# An antibody Fv against a Streptomyces helix-turn-helix protein

The target is a helix-turn-helix protein from Streptomyces.

Target sequence: MPDTPELWTRDEVADYLGIAPGSVRKQMSRWGIHRHDTIRHPDSGRALARYPVDQIRERQAARPGSGARTDLA

Starting Fv, numbered sequentially along each chain: VH: EVQLVQSGAEVKKPGASVKVSCKASGYNITDSSMHWVRQAPGQGLEWIGGILNFSRSTYYRRKFQGRVTMTADTSTSTVYMELSSLRSEDTAVYYCAREDSGEEPRGLSLKYWGQGTLVTVSS VL: DVQVTQSPSSLSASVGDRVTITCRSSQSLLSDDGDNLLSWYLHKPGKAPQLLIYDASNRESGVPDRFSGSGSGTDFTLTISSLQPEDFATYYCLQLVKKPLTFGQGTKVEIK

In silico complex, binder last:
Amino acid sequence: MPDTPELWTRDEVADYLGIAPGSVRKQMSRWGIHRHDTIRHPDSGRALARYPVDQIRERQAARPGSGARTDLA
Amino acid sequence: EVQLVQSGAEVKKPGASVKVSCKASGYNITDSSMHWVRQAPGQGLEWIGGILNFSRSTYYRRKFQGRVTMTADTSTSTVYMELSSLRSEDTAVYYCAREDSGEEPRGLSLKYWGQGTLVTVSS
Amino acid sequence: DVQVTQSPSSLSASVGDRVTITCRSSQSLLSDDGDNLLSWYLHKPGKAPQLLIYDASNRESGVPDRFSGSGSGTDFTLTISSLQPEDFATYYCLQLVKKPLTFGQGTKVEIK
């Protein structure tokens, strides 16, 4: 069975993309990136949505000016 | 498919303890939270507490604090609820329920439920 | 603690009637991620509760179209558009935004 993919919470996505946490849901929607799940924070019990890291990195790397190497294929 | 199978009915005297099991299949129990809910005769549903994720963090409703312990055994895929110092008002059907993240939007709900375990406390 | 109050406590209805049940919360049920963490359940004696609606308005798989949920923040409604014989049951809302998780007191829907 494959393991759970690497996942980021909203705040981790925001930190990676350099955007406000409140903008993350809209950005994921624009990129067609669906939430993987929602879990409970082990200390606070707050609900935390998580997103697939590989898809986020792919979309970020594909942005104009990101430096992605498309000529390597 | 996800299934939750609970241990059988129990009859206890006041002051005793009961330990109800909830055996899970179709998923890894560390992947989600398990909650316990009861219904006493003529009453509504009442949340008792839960055991969260792989951290095994537990949260109990205040009225049960000090009398309830929830544990998980990953080797047998079983979650337990133990309630001590039983009183007649603890007579109820006890359910385990898995907290699940549904389809989009992926919030939280109690989708999968055990069949219930009747605990009767009588003198 | 979040208080959750259902209205009415009971109602009598006939097959084919439109039924509306409300759930009001003392605090907003919006999560940090913008979800309304309010779910609706059907409960019949001798059966486990059955999830009908999650995230306030999303119908669970296999739940008939006659069930719908609406509302946001603190005020929520479950609607049964045309009551069927199998719908006579007790209905509960549950808030999942904060511990302790809290159910409404229930709404018993009885045959008239």
């Amino acid at each position: 069975m494959p393991d759970t993919p690497e996942l980021w919470t909203r705040d981790e996505v925001a930190d990676y993309l350099g955007i406000a946490p409140g903008s993350v849901r809209k950005q994921m929607s624009r990129w067609g990136i669906h939430r993987h799940d929602t879990i409970r924070h082990p200390d606070s019990g707050r609900a935390l949505a998580r997103y697939p890291v590989d898809q986020i990195r792919e979309r970020q790397a594909a942005r104009p000016g990101s430096g992605a190497r498309t000529d390597l294929a | 498919e996800v299934q939750l199978v609970q241990s059988g009915a129990e009859v206890k005297k006041p002051g005793a303890s009961v330990k109800v099991s909830c055996k899970a299949s179709g998923y890894n129990i560390t992947d989600s939270s398990m909650h316990w809910v009861r219904q006493a005769p003529g009453q509504g549903l009442e949340w008792i507490g839960g055991i969260l994720n792989f951290s095994r963090s537990t949260y109990y409703r205040r009225k049960f604090q000090g009398r309830v312990t929830m544990t998980a055994d990953t080797s047998t895929s079983t979650v337990y609820m133990e309630l001590s110092s039983l009183r007649s008002e603890d007579t109820a059907v006890y359910y385990c329920a898995r907290e699940d993240s549904g389809e989009e939007p992926r919030g939280l709900s109690l989708k999968y439920w055990g069949q219930g375990t009747l605990v009767t406390v009588s003198s | 603690d979040v208080q959750v109050t259902q209205s009415p406590s009971s109602l009598s209805a006939s097959v084919g009637d439109r039924v509306t049940i409300t759930c009001r919360s003392s605090q907003s049920l919006l999560s940090d991620d913008g979800d309304n963490l309010l779910s609706w359940y059907l409960h019949k004696p001798g059966k486990a509760p059955q999830l009908l609606i999650y995230d306030a308005s999303n119908r669970e798989s296999g739940v008939p179209d006659r069930f719908s949920g609406s509302g946001s923040g603190t005020d929520f409604t479950l609607t049964i558009s045309s009551l069927q014989p199998e719908d006579f049951a007790t209905y509960y809302c549950l808030q999942l935004v904060k511990k302790p998780l809290t159910f409404g007191q229930g709404t018993k829907v009885e045959i008239k």

All structures and binding effects described here come from computation, not experiment.

## Trial 1: VH R106K

In CDR-H3, VH Arg106 lies against target Arg35 and His36 and hydrogen-bonds to their backbone, while its own backbone bonds to target Thr38. Once R106K is introduced, the predicted interaction is essentially unaltered, and the starting design remains the parent.

Lysine keeps the contacts with Arg35 and Thr38 but loses the side-chain hydrogen bonds, which therefore seem dispensable.

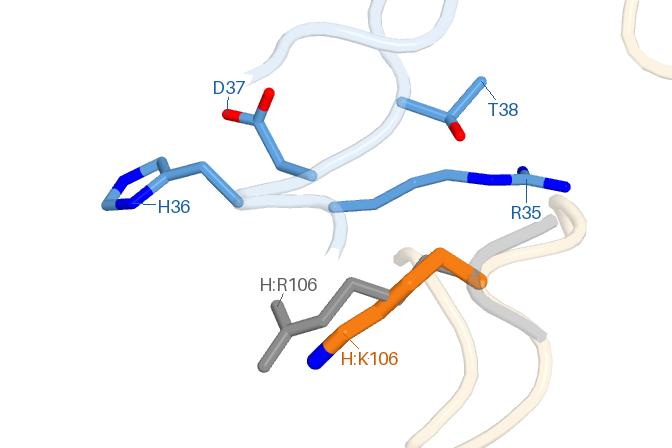
VH R106K, with the old side chain in gray, the new one in orange, and target Arg35, His36, Asp37 and Thr38 in blue. Only one of the repeated predictions is pictured each time, with dashes for its possible hydrogen bonds; only those that persist from model to model count as bonds in the text.

## Trial 2: VH R106E

R106E reverses the charge of the same VH arginine beside target Arg35 and His36. The variant is predicted to be a far weaker binder than the parent and is set aside.

The modelled complex has no reliable arrangement, so its contacts cannot be read. Possibly a loop already carrying several acidic residues tolerates another poorly.

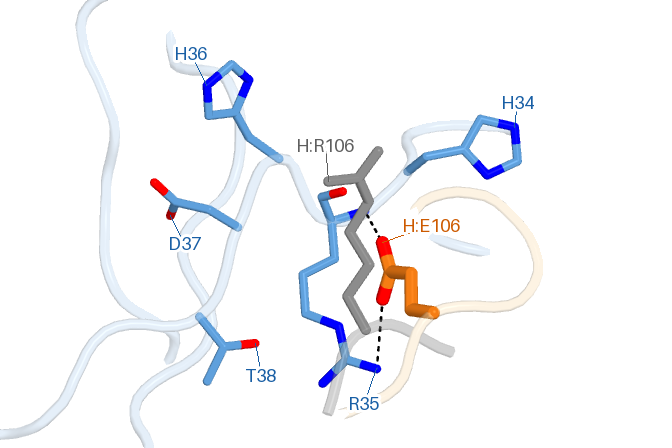
VH R106E with target residues His34 to Thr38.

## Trial 3: VH R106Y

R106Y puts an aromatic ring where VH Arg106 meets target Arg35 and His36. Modelled in complex with the target, the variant seems a weaker binder, and the parent stands.

Tyrosine rests against Arg35, and its backbone bonds to Arg35 and Thr38. It loses His36, but so does lysine, at no cost. The position may instead prefer a flexible, positive side chain, for reasons the contacts do not show.

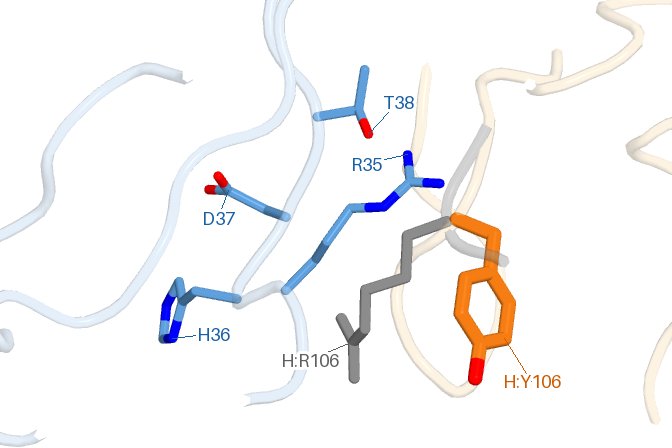
VH R106Y with target Arg35, His36, Asp37 and Thr38.

## Trial 4: VL V97Y

V97Y enlarges VL Val97, a CDR-L3 residue that only grazes target Arg40. The variant is computed to engage the target less strongly than the parent does, so valine stays.

Tyrosine gains a hydrogen bond to target Arg46. Accommodating the ring may cost more than that bond returns.

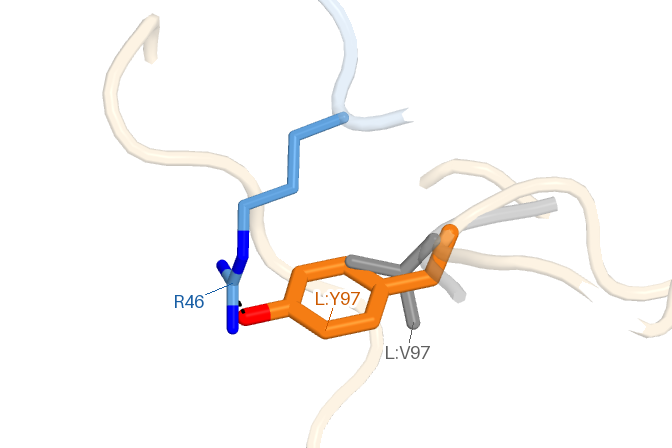
VL V97Y beside target Arg46.

## Trial 5: VH E104N

VH Glu104, in CDR-H3, hydrogen-bonds to target His34. Once E104N is made, the binder is expected to grip the target about as tightly as the parent does, and the mutation is not kept.

The shorter, neutral asparagine finds no lasting partner on the target, which suggests that the bond to His34 adds little in this parent.

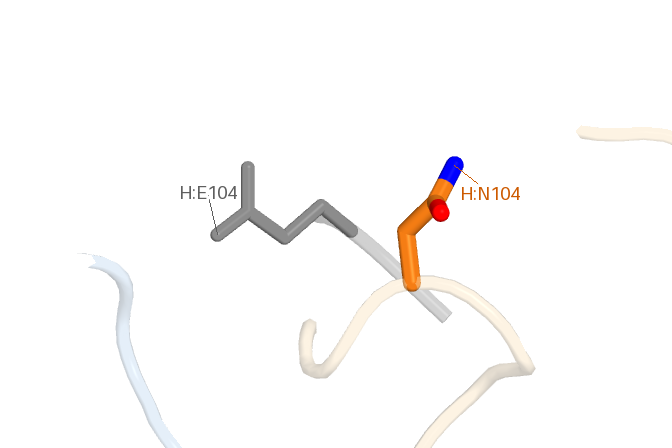
VH E104N, with the parent overlaid on the new pose and no target residue near enough to draw.

## Trial 6: VH S57Y

VH Ser57, in CDR-H2, hydrogen-bonds to the backbone of Pro42 in a target loop. Carrying S57Y, the modelled complex appears less stable than that of the parent, which is retained.

Tyrosine lies against target Pro42 and Asp43 and hydrogen-bonds to Asp43. These added contacts do not explain the decline, although the ring may crowd the loop.

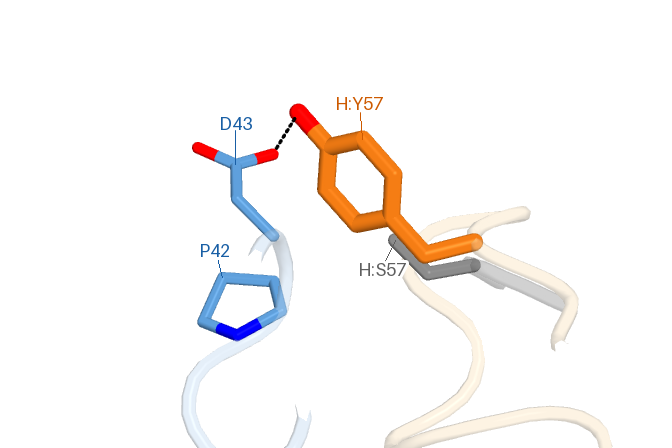
VH S57Y beside target Pro42 and Asp43.

## Trial 7: VL K99L

VL Lys99, in CDR-L3, makes only glancing contact with target Asp43 and Ser44. Once K99L is introduced, the predicted interaction strengthens, and this variant becomes the parent.

Leucine settles against target Gly45. Nearby, VH Ser57 now rests on target Pro42 and VH Tyr59 bonds to the backbone of Ser44, although VL Lys98 approaches the like charge of target Arg46. Glycine leaves its backbone exposed, and a nonpolar side chain can probably cover that surface more cheaply than a charged one, which must shed water.

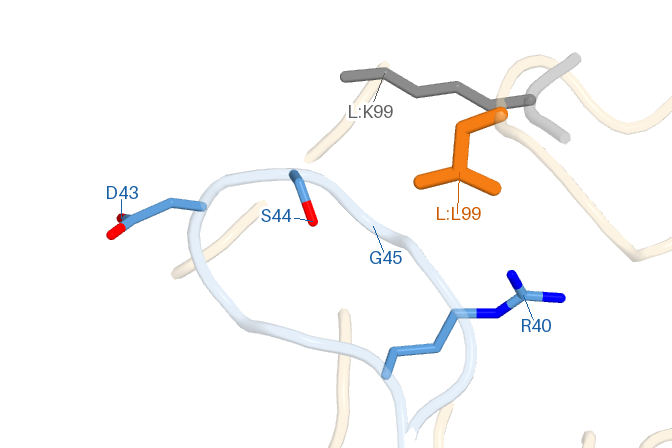
VL K99L with target Arg40, Asp43, Ser44 and Gly45.

## Trial 8: VH Y59L

Y59L replaces VH Tyr59, a CDR-H2 residue that touches target Ser44 and hydrogen-bonds to the backbone of Pro42, Asp43 and Ser44. The variant is predicted to be about as effective a binder as the parent and is not carried forward.

Leucine makes no persistent target contact. However, VH Ser101 gains contact with target Asp37, and VL Lys98 is no longer close to the charge of target Arg46. Either these shifts compensate or the tyrosine's bonds contribute little.

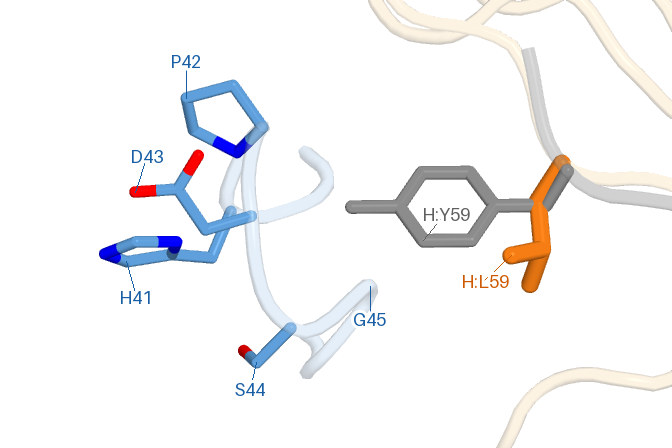
VH Y59L with target residues His41 to Gly45.

## Trial 9: VL D35K

D35K reverses the charge of VL Asp35, which forms a salt bridge from CDR-L1 to target Arg35. Modelled with the target, the variant seems a stronger binder. It becomes the parent, carrying both K99L and D35K.

Lysine only brushes Arg35, and the gains lie in CDR-H3. The backbone of VH Ser101 bonds to that of target Thr38, and the backbone of VH Gly102 bonds to Arg35 and Thr38. Meanwhile, VH Asn53 loses its bond to the backbone of target Arg40, and VH Ser57 releases target Pro42. The benefit plausibly comes from this reseating of the loops.

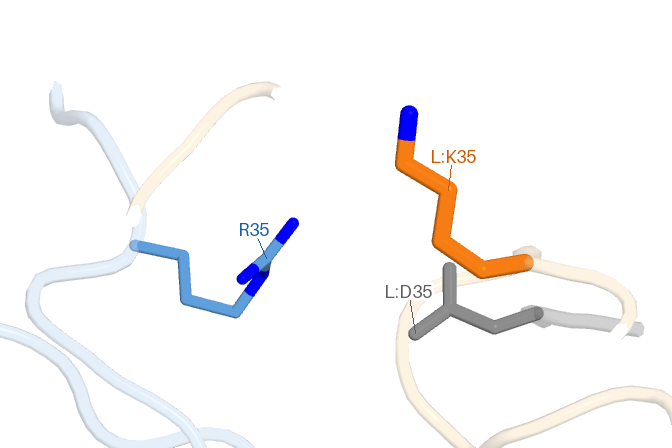
VL D35K beside target Arg35.

## Trial 10: VL L99N

VL Leu99 now lies against target Arg40 and Gly45 and shares a backbone hydrogen bond with Gly45. The L99N variant is computed to engage the target far less strongly than the parent does, so leucine stays.

Asparagine preserves the interactions with Gly45 but loses Arg40. Because it is close to leucine in size, and lysine also fares worse here, nonpolar packing is the likely requirement.

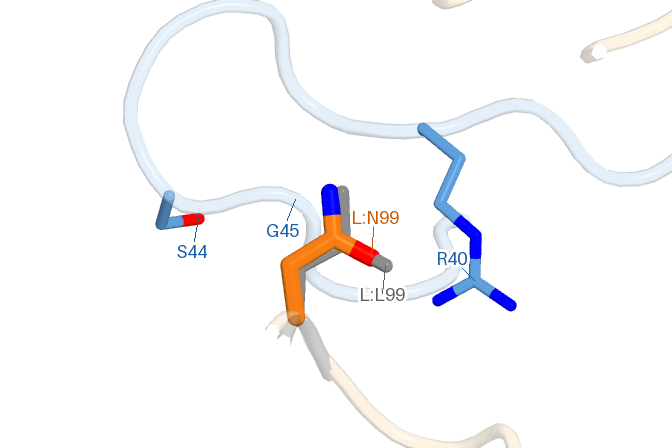
VL L99N with target Arg40, Ser44 and Gly45.

## Trial 11: VH F54Y

VH Phe54, in CDR-H2, has only marginal contact with target Arg50. Once F54Y adds a hydroxyl to the ring, the binder is expected to grip the target more tightly. The mutation joins the two VL changes in a new parent.

Tyrosine rests on Ile39 in a target strand, and VH Tyr59 regains contact with target Ser44. No hydrogen bond from the new hydroxyl to the target is seen, so the gain may reflect a better placed ring.

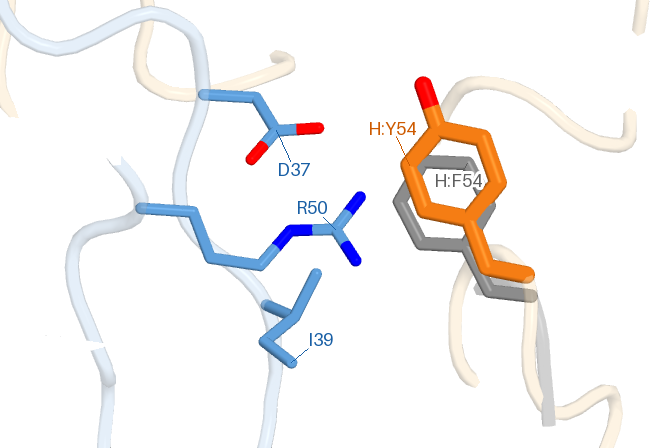
VH F54Y with target Asp37, Ile39 and Arg50.

## Trial 12: VH E103S

VH Glu103, in CDR-H3, leans on target His36. Carrying E103S, the modelled complex appears about as stable as before, and the parent is unchanged.

Serine hydrogen-bonds to the backbone of His36, perhaps offsetting the lost packing. The negative charge seems unnecessary.

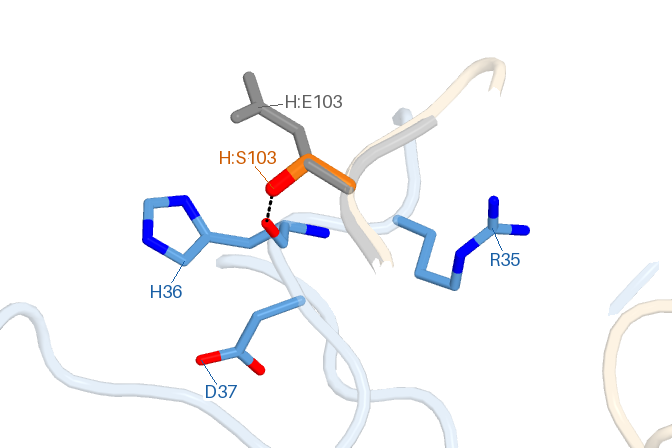
VH E103S with target Arg35, His36 and Asp37.

## Trial 13: VH E99Q

VH Glu99, in CDR-H3, forms a salt bridge with target Arg40. Once E99Q is introduced, the predicted interaction persists at much the same strength, and the parent keeps glutamate.

Glutamine hydrogen-bonds to Arg40. VH Tyr54 gains a bond to that residue's backbone, and the backbone of VL Val97 also bonds to Arg40, while VH Tyr59 slips off target Ser44. Neutral hydrogen bonds can apparently stand in for the ion pair.

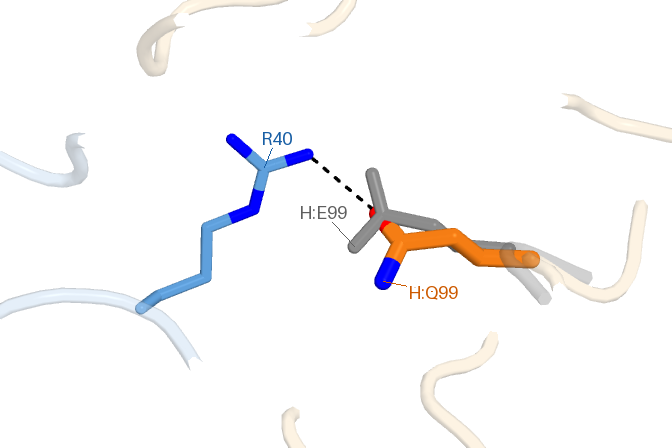
VH E99Q beside target Arg40.

## Trial 14: VL K98Q

K98Q neutralizes VL Lys98, which lies against target Arg46 from CDR-L3. The variant is predicted to bind about as effectively as the parent and is not adopted.

Glutamine keeps the contact and adds a hydrogen bond to Arg46. VH Tyr59 trades target Ser44 for His41 and Pro42, and VH Glu104 loses a salt bridge that it makes with target Arg35 in the parent. Gains and losses may cancel.

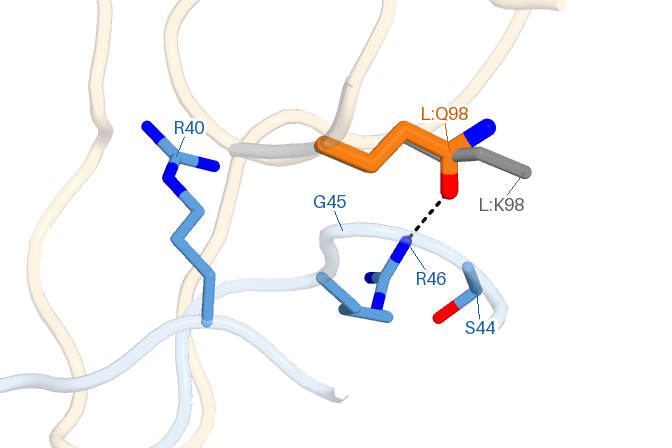
VL K98Q with target Arg40, Ser44, Gly45 and Arg46.

## Trial 15: VH L108T

L108T places a smaller, polar side chain at VH Leu108, which presses on target Thr38 from CDR-H3. Modelled in the complex, the variant seems a far weaker binder and is set aside.

Threonine loses Thr38 and only skims target Arg40. The backbone bonds from VH Ser101 to Thr38 and from VH Gly102 to target Arg35 disappear, as does the contact of VH Tyr59 with target Ser44. Leucine probably both covers the target strand and holds CDR-H3 in register with it.

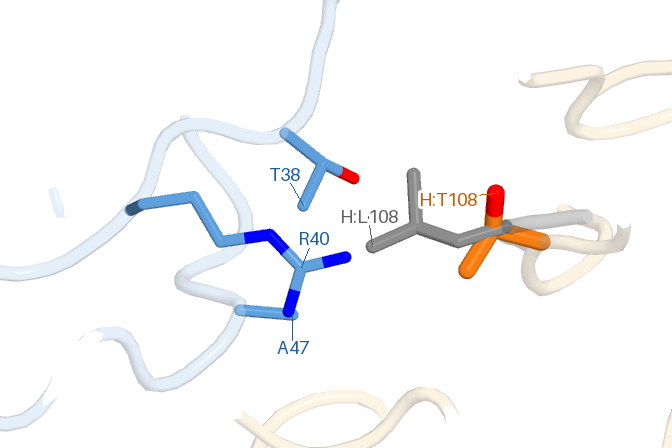
VH L108T with target Thr38, Arg40 and Ala47.

## Trial 16: VH S33E

VH Ser33, in CDR-H1, scarcely reaches target Arg40. The S33E variant is computed to engage the target less strongly than the parent does, so serine stays.

Glutamate does form a salt bridge with Arg40. That arginine already pairs with VH Glu99 in the parent, however, and another carboxylate may cost more in crowding and desolvation than it recovers.

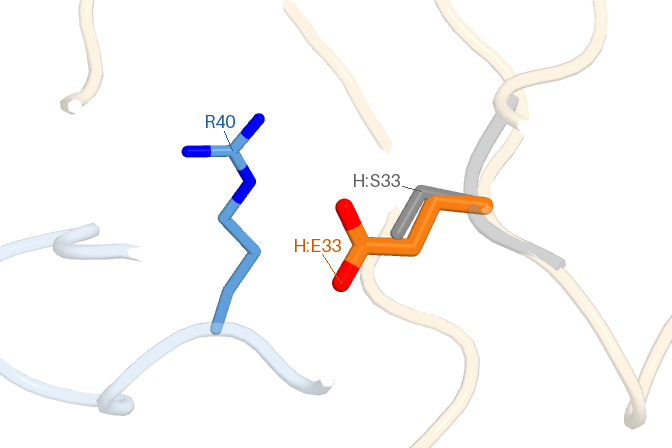
VH S33E beside target Arg40.

## Trial 17: VH L52D

VH Leu52, in CDR-H2, sits against target Arg40. Once L52D is made, the binder is expected to hold the target about as tightly as the parent does, and the parent stands.

Aspartate also sits against Arg40, without forming a salt bridge, while VH Tyr59 exchanges target Ser44 for a bond to the backbone of Pro42. Maintaining contact seems to matter more here than nonpolar character.

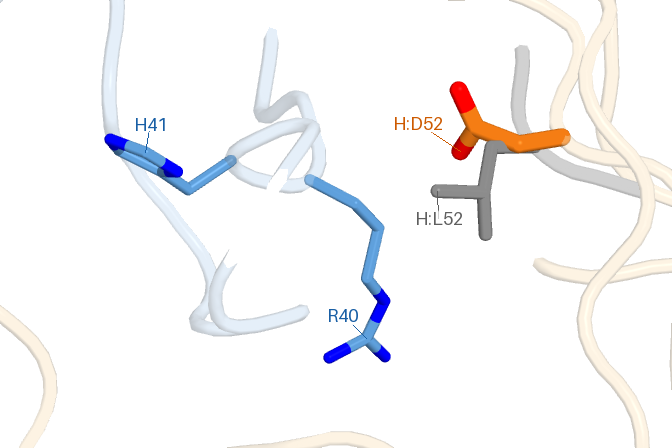
VH L52D with target Arg40 and His41.

## What the target wants from a binder

The best design carries VH F54Y, VL D35K and VL K99L. It is predicted to bind far better than the starting design, and its interface is modelled with confidence.

Final Fv: VH: EVQLVQSGAEVKKPGASVKVSCKASGYNITDSSMHWVRQAPGQGLEWIGGILNYSRSTYYRRKFQGRVTMTADTSTSTVYMELSSLRSEDTAVYYCAREDSGEEPRGLSLKYWGQGTLVTVSS VL: DVQVTQSPSSLSASVGDRVTITCRSSQSLLSDDGKNLLSWYLHKPGKAPQLLIYDASNRESGVPDRFSGSGSGTDFTLTISSLQPEDFATYYCLQLVKLPLTFGQGTKVEIK

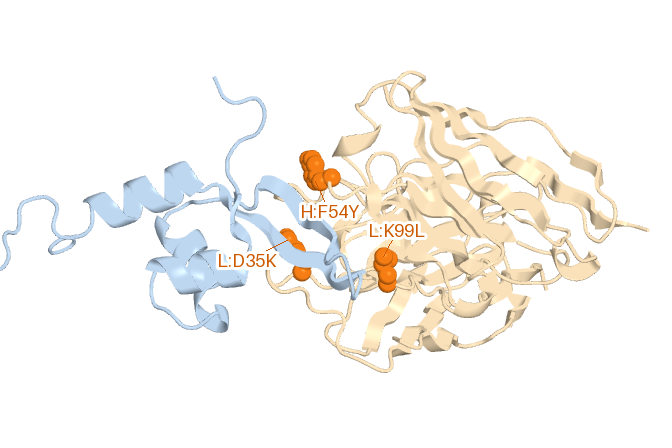
The final complex, with the target in pale blue, the binder in pale orange, and side chains that differ from the start as orange spheres.

The predictions favor nonpolar packing on the target strand around Thr38, Ile39 and Arg40, and on nearby Gly45. VH Leu108 covers Thr38 and VL Leu99 spans Arg40 and Gly45, and the polar replacements threonine and asparagine, respectively, are very costly. At VH position 54, tyrosine reaches Ile39 and is preferred to phenylalanine.

They also favor CDR-H3 backbone bonds from VH Ser101 and Gly102 to target Arg35 and Thr38, which appear when VL position 35 holds lysine in place of aspartate. VH position 106 does best with arginine or lysine. Beside target Arg40, VH position 99 accepts glutamate or glutamine, and VH position 52 accepts leucine or aspartate. VH positions 59, 103 and 104 and VL position 98 each tolerate the one substitution tried, although the trial at VH Glu104 precedes its contacts with Arg35.

The predictions argue against tyrosine at VH positions 57 and 106 or VL position 97, and against glutamate at VH position 33 and especially VH position 106. Although this surface is rich in arginine, none of the added acids improves predicted binding, and a new hydrogen bond or salt bridge is by itself a poor guide to a better design.